Working through a minibinder for a Bipolaris DUF7888 domain protein, change by change

The target is a DUF7888 domain-containing protein from the fungus Bipolaris, and the sequence used here may be only one domain of it. The binder is a 94-residue minibinder made of helices. It sits on a mixed surface of the target: a strand, a long helix beside it, a short piece of a second strand, and some loops. Structures and binding outcomes alike are computed; they are plausible, but nobody has measured them here.

Target sequence: MSDNHVKEPNRVSKRAIASIIAGSVASVAGEQLTLALAGIVKKMLPLTEWEPAREAFTQEATMSLWNNNPDPAKWVAAVCYNQAWDVSNKSGISDVVSMKFSLGALNTDYDCMYIGKGTQFYTQGDGGFINLRYQYDDKACKYDPITGDLSC
Starting binder sequence: MSKKEKLEEMLEKAEKKAEEAKGKNAVVYVQWKVFIAVVEQAIEDYEDDDQADELLEELEDFKDEIVEKMKENGIDEADEFRDELDELLEEFRN

Predicted starting complex, target first:
């Protein structure tokens, strides 16, 4: 064990690293969320600045979730969000996968999920692209730019 | 064995661990895929032996952080994942 083997970086910024910290593989959607999020990790590694890294994460994560949607007739939106949130009905979302996104000592936890038809997603914090990203079918969902909420 | 070759050996062993988890435990599988991505980038960036030591330190920091968060969230696999990753990091060091 080499836990005490510490070296100071001399000129290299720490890498942005995403890791799964909570999730379920009991459902098809939960497993697909997990695999889709794993698939974007390498794209984050070259990023060295906190705000651009978070913006890239939310964009790449939701694009990956959307592109790998296991049931597009049922799941009409994908979201990743790192602030408090709620939904109109828990049965209207997939299992939630939580990712810790870190760059050095800085970190934040994103919750990612699919949203089904007949379900509203409520944001309870900041909704800028470093915190919140959606991908959705605009025939099934309506975005509210005042609240940041999505109604499917 | 050069430090780059040790990184390549570590990658091969991590890929084996990921394959063992595939289809059995997606949380463990994803954590191995994340580790693999970091090691692959380290190999791609490799120019001299000074870089390998710094990248190993980053992998040690990654391990500590991930395991801590797995434990905080009650993920039962945290201790086994740490032990397996510790084995790979020690083999790479030696």
């Amino acid at each position: 064990m080499s836990d005490n083997h510490v070296k100071e970086p001399n000129r290299v910024s720490k890498r942005a690293i995403a890791s799964i910290i909570a999730g379920s593989v009991a459902s098809v959607a939960g497993e697909q969320l997990t695999l889709a999020l794993a698939g974007i990790v390498k794209k984050m590694l070259p990023l060295t600045e906190w705000e651009p890294a978070r913006e890239a994460f939310t964009q790449e994560a939701t694009m990956s979730l959307w592109n790998n949607n296991p049931d597009p007739a049922k799941w009409v939106a994908a979201v990743c969000y790192n602030q408090a949130w709620d939904v109109s009905n828990k049965s209207g979302i997939s299992d939630v996968v939580s990712m810790k996104f870190s760059l050095g000592a800085l970190n934040t936890d994103y919750d990612c999920m699919y949203i089904g038809k007949g379900t509203q997603f409520y944001t309870q914090g900041d909704g800028g692209f470093i915190n919140l990203r959606y991908q959705y079918d605009d025939k099934a969902c309506k975005y509210d730019p005042i609240t940041g909420d999505l109604s499917c | 064995m050069s430090k780059k070759e040790k990184l390549e050996e570590m990658l091969e062993k991590a890929e084996k661990k990921a394959e063992e988890a595939k289809g059995k435990n997606a949380v463990v599988y994803v954590q191995w895929k994340v580790f693999i991505a970091v090691v692959e980038q380290a190999i791609e960036d490799y120019e001299d032996d000074d870089q390998a030591d710094e990248l190993l330190e980053e992998l040690e920091d990654f391990k500590d952080e991930i395991v801590e968060k797995m434990k905080e969230n009650g993920i039962d696999e945290a201790d086994e994942f740490r032990d397996e990753l510790d084995e790979l990091l020690e083999e790479f060091r030696n």

On the target, the first strand supplies I17 to G23, the helix runs through E31, T34, L35, A38, V41, K42 and L45, and the second strand adds M99 and K100. Much of this is greasy, with positive charges at R15, K42 and K100. The starting binder covers it with two helices. On helix 2, binder residues V27, Y29, V30, V34 and V38 make mostly nonpolar contacts, Q31 hydrogen-bonds to the backbone of target I20, E40 and E44 pair with target K42, and D45 pairs with target R15. On helix 3, E58 also pairs with R15, E65 pairs with K100, and F62, I66, K69 and N73 lie along the first strand. This is the first working design, and each trial below is compared with the working design of its moment.

The first trial was K33→E, on helix 2 of the binder. Now, when it comes to K33→E, predicted binding to the target stayed about where it was. Neither side chain had a steady contact with the target, so reversing the charge probably had little to act on. The modelled pose did shift: binder Q31 gained a hydrogen bond to target S19, while E58 lost its salt bridge with R15. The working design stayed as it was.

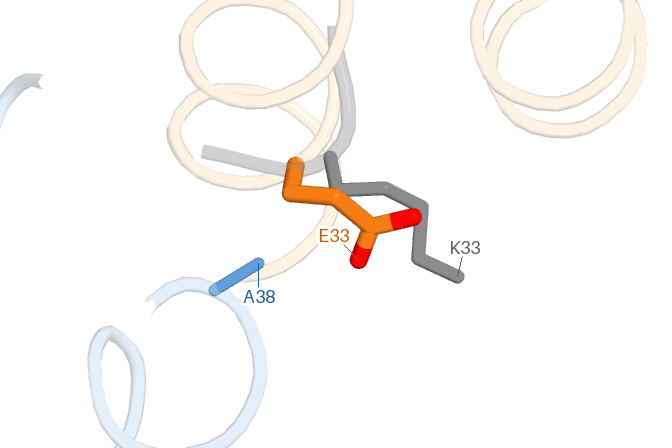
Close-up of K33→E on the binder, old side chain gray and new one orange, with target residue A38 in blue. Throughout, dashed lines are the polar contacts of just the one model drawn; some don't hold up in repeat predictions, and the text doesn't count them.

The next trial joined D45→Q + R93→S. Carrying both, the binder was predicted to form an interaction with the target that roughly matched that of the working design. D45 had made a salt bridge with target R15, which an uncharged glutamine cannot do, while R93, on helix 4, had no steady contact to lose. The model gave no reliable pose for the pair, so the new contacts can't be read. Neither change was kept.

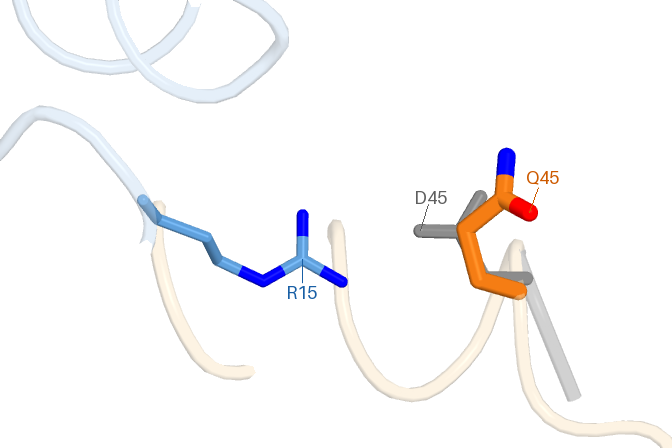
Close-up of D45→Q on the binder, laid onto the earlier design's pose, with target residue R15.

Then came R93→A by itself. Benchmarked against the working design, the variant ranked about equally for predicted binding. R93 had no steady contact with the target and neither did the alanine, so this end of the binder probably matters little to the interface, even though the pose moved somewhat. The change was not carried forward.

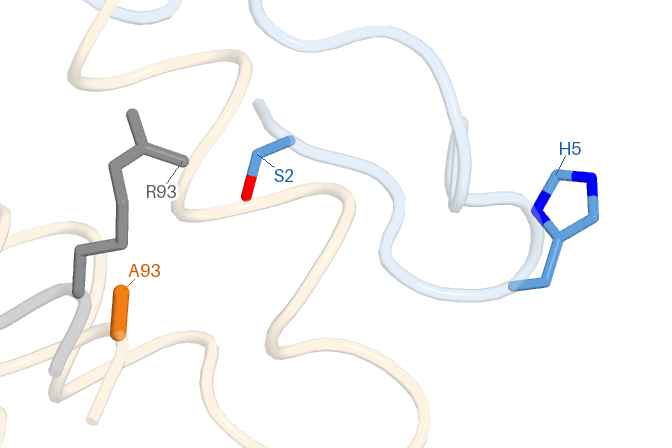
Close-up of R93→A on the binder, with target residues S2 and H5.

The following trial made three changes, E40→L + E57→I + I75→Q. Taken together, they may well make the binder hold the target less tightly than the working design, according to the prediction. E40 had been paired with target K42 and I75 had rested against target I21; E57 had no steady contact. Leucine cannot replace a salt bridge, and glutamine is a more polar neighbor for an isoleucine, but the pose was unreliable and the three changes were never separated. All were dropped.

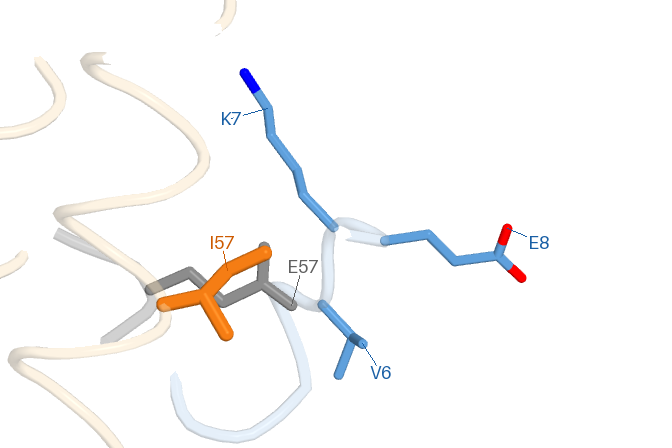
Close-up of E57→I on the binder, laid onto the earlier design's pose, with target residues V6, K7 and E8.

D64→N + K69→D was tried next, both on helix 3. Now, when it comes to this pair, predicted binding stayed about level. K69 had lain against target I21 and K100. The aspartate kept K100 and formed a salt bridge with it, as opposite charges would allow, but lost I21. N64 only grazed target R11. Over on helix 2, Y29 lost target L35 and V30 exchanged A38 for L37, so gains and losses may have offset each other. The working design was unchanged.

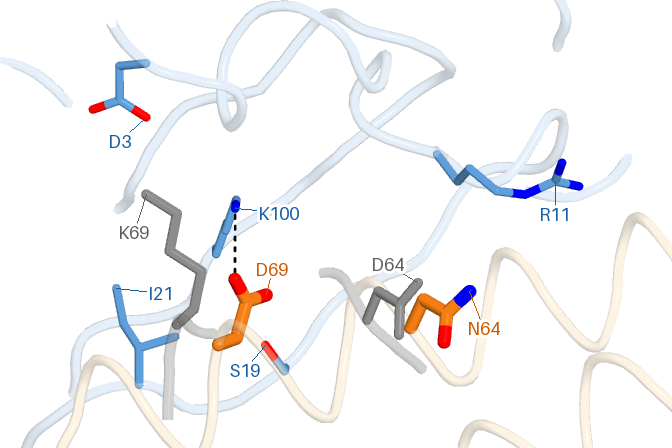
Close-up of K69→D and D64→N on the binder, with target residues D3, R11, S19, I21 and K100.

E54→F followed, also on helix 3. Carrying E54→F, the binder was predicted to form an interaction about as strong as that of the working design. The glutamate had only grazed target P9 and N10, and the phenylalanine only grazed E8. A large aromatic ring probably adds little where it finds so little to touch. The change was left out.

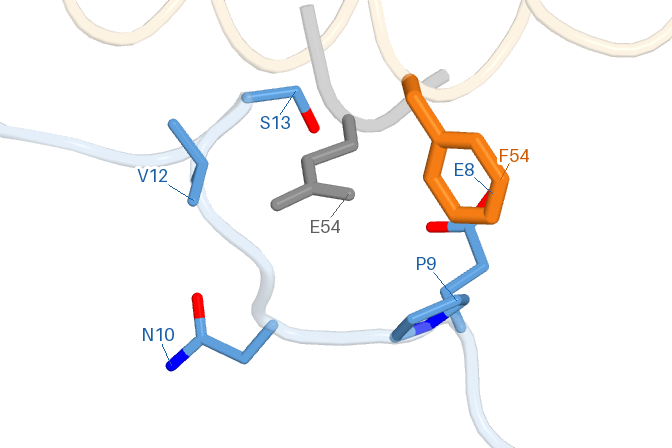
Close-up of E54→F on the binder, with target residues E8, P9, N10, V12 and S13.

Q31→M + Q41→R brought the work back to helix 2. Benchmarked against the working design, this variant ranked lower for predicted binding. Q31 had hydrogen-bonded to the backbone of target I20, something a methionine side chain cannot do. Q41 had rested on target L45. With no dependable pose and both changes made at once, the blame can't be divided. Neither was kept.

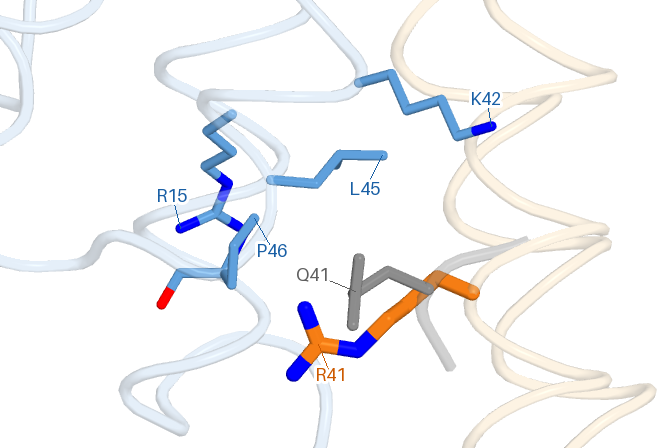
Close-up of Q41→R on the binder, with target residues R15, K42, L45 and P46.

Next up was L55→E + E65→R. Taken as a pair, these changes may well leave the binder holding the target less tightly than the working design, on the model's estimate. E65 had made a salt bridge with target K100 and a hydrogen bond to S102, and arginine would bring a like charge toward that lysine. L55 had no steady contact with the target. Again the pose was not dependable, and the two were not tested apart. Both were dropped.

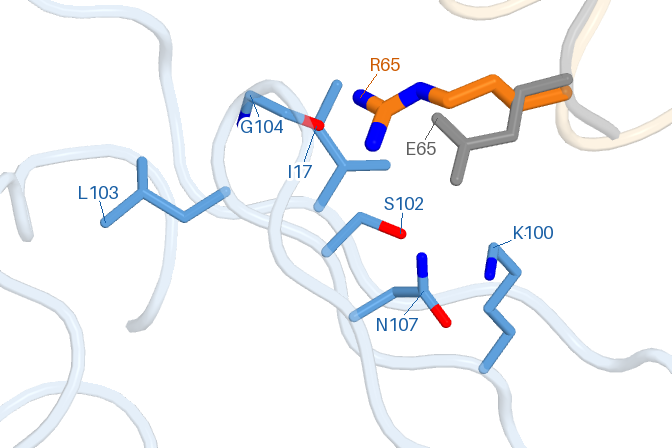
Close-up of E65→R on the binder, laid onto the earlier design's pose, with target residues I17, K100, S102, L103, G104 and N107.

V30→R was a single change in the middle of helix 2. Now, when it comes to V30→R, predicted binding to the target got worse. The valine had sat against target I20, T34 and A38. A long, charged arginine is a poor match for that largely nonpolar spot, which is the likely reason, though no confident pose was available to show where it went. Valine stayed.

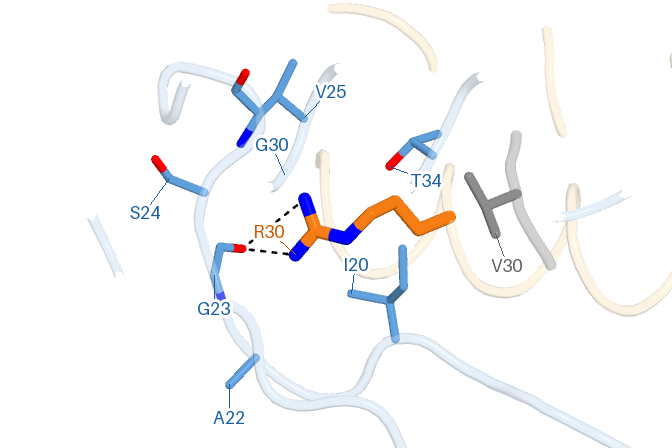
Close-up of V30→R on the binder, with target residues I20, A22, G23, S24, V25, G30 and T34.

Y29→K + V30→A + K33→E went in together. Carrying all three, the binder was predicted to form a far stronger interaction with the target than the working design did. K29 still lay against target L35, A30 kept T34 but gave up I20 and A38, and E33 just reached A38. Elsewhere, binder V34 gained A38 and N73 gained A22, while F62 lost I17. The smaller alanine may have left room for the neighboring contacts to resettle. K33→E had made no difference on its own earlier, but no trial split this trio, so the credit stays shared. All three changes entered the working design.

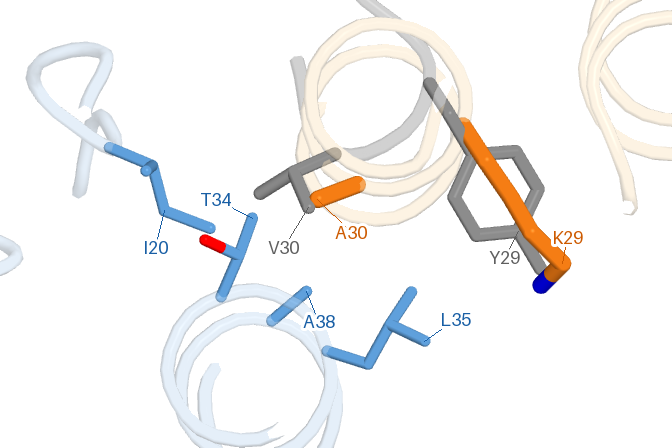
Close-up of V30→A and Y29→K on the binder, with target residues I20, T34, L35 and A38.

On that new background came Q31→V + V38→Y. Benchmarked against the working design, the variant ranked far lower for predicted binding. Q31 had both touched target I20 and hydrogen-bonded to its backbone, and valine's side chain cannot make that bond. V38 had sat against target L45, where tyrosine is much bulkier. No trustworthy pose shows which change did the harm. Both were rejected.

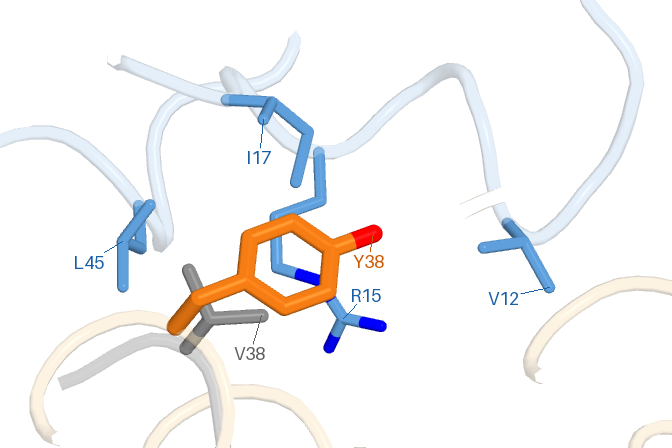
Close-up of V38→Y on the binder, laid onto the earlier design's pose, with target residues V12, R15, I17 and L45.

E58→R was tested by itself. Taken alone, this change may well make the binder hold the target far less tightly than the working design, by prediction. In the working design E58 lay against target V12 and S13; the arginine instead ended up against R15, where two positive charges would repel. The damage reached helix 2 as well: A26 lost target E31, K29 lost L35, and Q31 lost its hydrogen bond to I20, with only a V34 contact to L37 gained. Glutamate stayed.

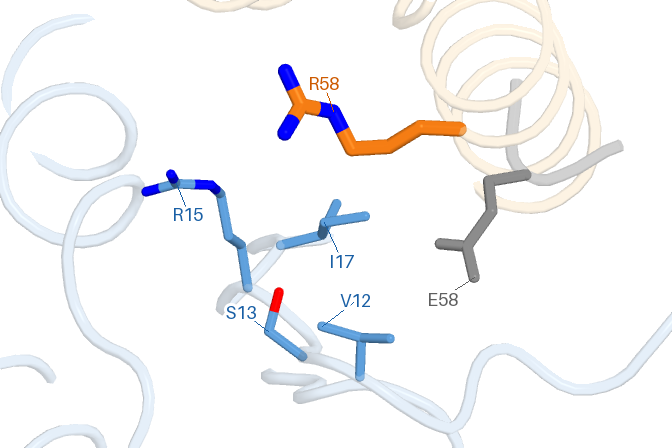
Close-up of E58→R on the binder, with target residues V12, S13, R15 and I17.

N25→D + E33→N + E58→D was the next combination. Now, when it comes to these three, predicted binding got worse. D25 and N33 grazed the same target residues as before, V25 and A38. D58 kept the negative charge, but its shorter side chain only grazed S13, R15 and I17. The same three helix 2 contacts disappeared as in the previous trial, despite new ones from V34, E54 and F62. The shorter acid is a possible cause, not an isolated one. The working design held.

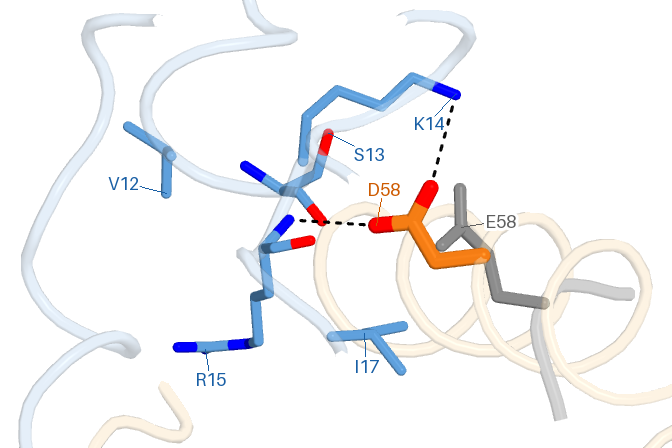
Close-up of E58→D on the binder, with target residues V12, S13, K14, R15 and I17.

V34→I + I66→F enlarged two nonpolar side chains, one on each main helix. Carrying both, the binder was predicted to form a stronger interaction with the target than the working design did. I34 kept target A38 and V41, F66 moved from S19 to I20, and V27 picked up G23. The Q31 hydrogen bond and the E65 contact with K100 were lost, so the gain probably rests on more nonpolar surface. The two were not separated, and both were carried forward.

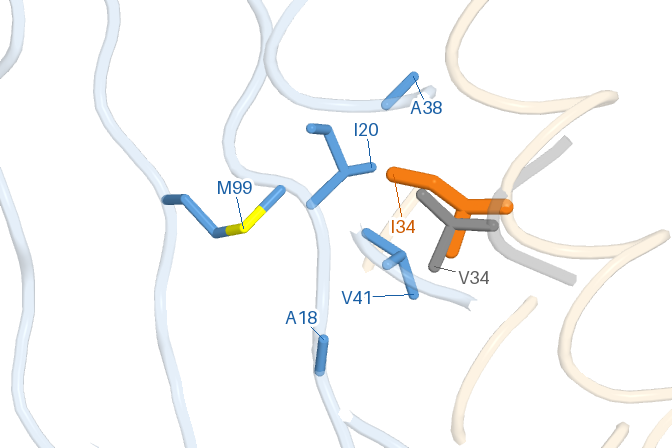
Close-up of V34→I on the binder, with target residues A18, I20, A38, V41 and M99.

F62→L was made on top of those. Benchmarked against the working design, the variant ranked higher for predicted binding. Phenylalanine had rested on target I17, while the smaller leucine only grazed it. The contacts at this position therefore don't explain the gain. The change was kept.

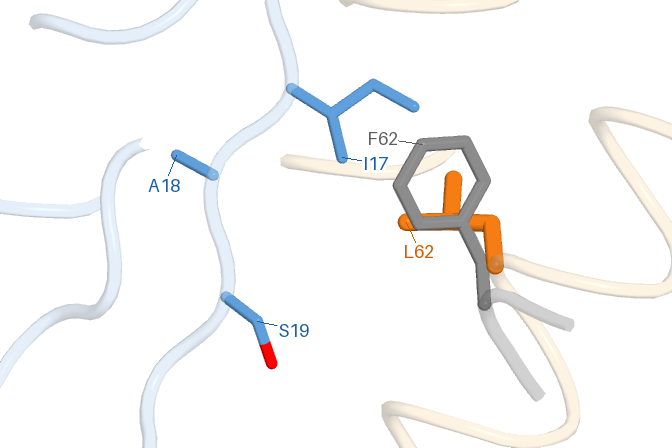
Close-up of F62→L on the binder, with target residues I17, A18 and S19.

That last version is the best overall, predicted to bind far better than the start, with a confident modelled interface. It carries Y29→K, V30→A, K33→E, V34→I, F62→L and I66→F.

Final binder sequence: MSKKEKLEEMLEKAEKKAEEAKGKNAVVKAQWEIFIAVVEQAIEDYEDDDQADELLEELEDLKDEFVEKMKENGIDEADEFRDELDELLEEFRN

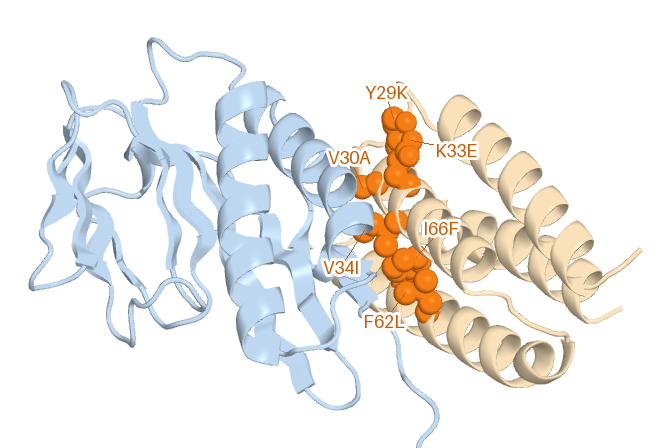
The whole final complex, with the target in pale blue, the binder in pale orange, and the side chains that differ from the start as orange spheres.

So what does this target want, as far as the predictions go? They favor a helix 2 that lies snugly on the target's helix and first strand. Position 30 wants something small and uncharged: arginine did worse there, while alanine was part of the largest gain. Position 34 suits a branched nonpolar residue near A38 and V41, and valine at 38 is worth keeping near L45. Glutamine at 31 also looks worth keeping, since both pairs that replaced it fell, though its hydrogen bond was absent from one improved model.

On helix 3, position 58 wants glutamate. Arginine there was clearly unfavorable near R15, and aspartate was in a losing trio. An acid at 65 suits K100, and a large nonpolar residue at 66 suits S19 and I20, though neither was tested alone. Leucine is favored at 62, for reasons the contacts don't reveal. Acids at 40 and 44 fit K42, with the evidence at 40 coming only from a combined trial. Changes at 54 and 93 made little predicted difference, so they are poor places to look for gains. Above all, avoid bringing positive charge toward R15, or burying charge against the nonpolar patch around I20.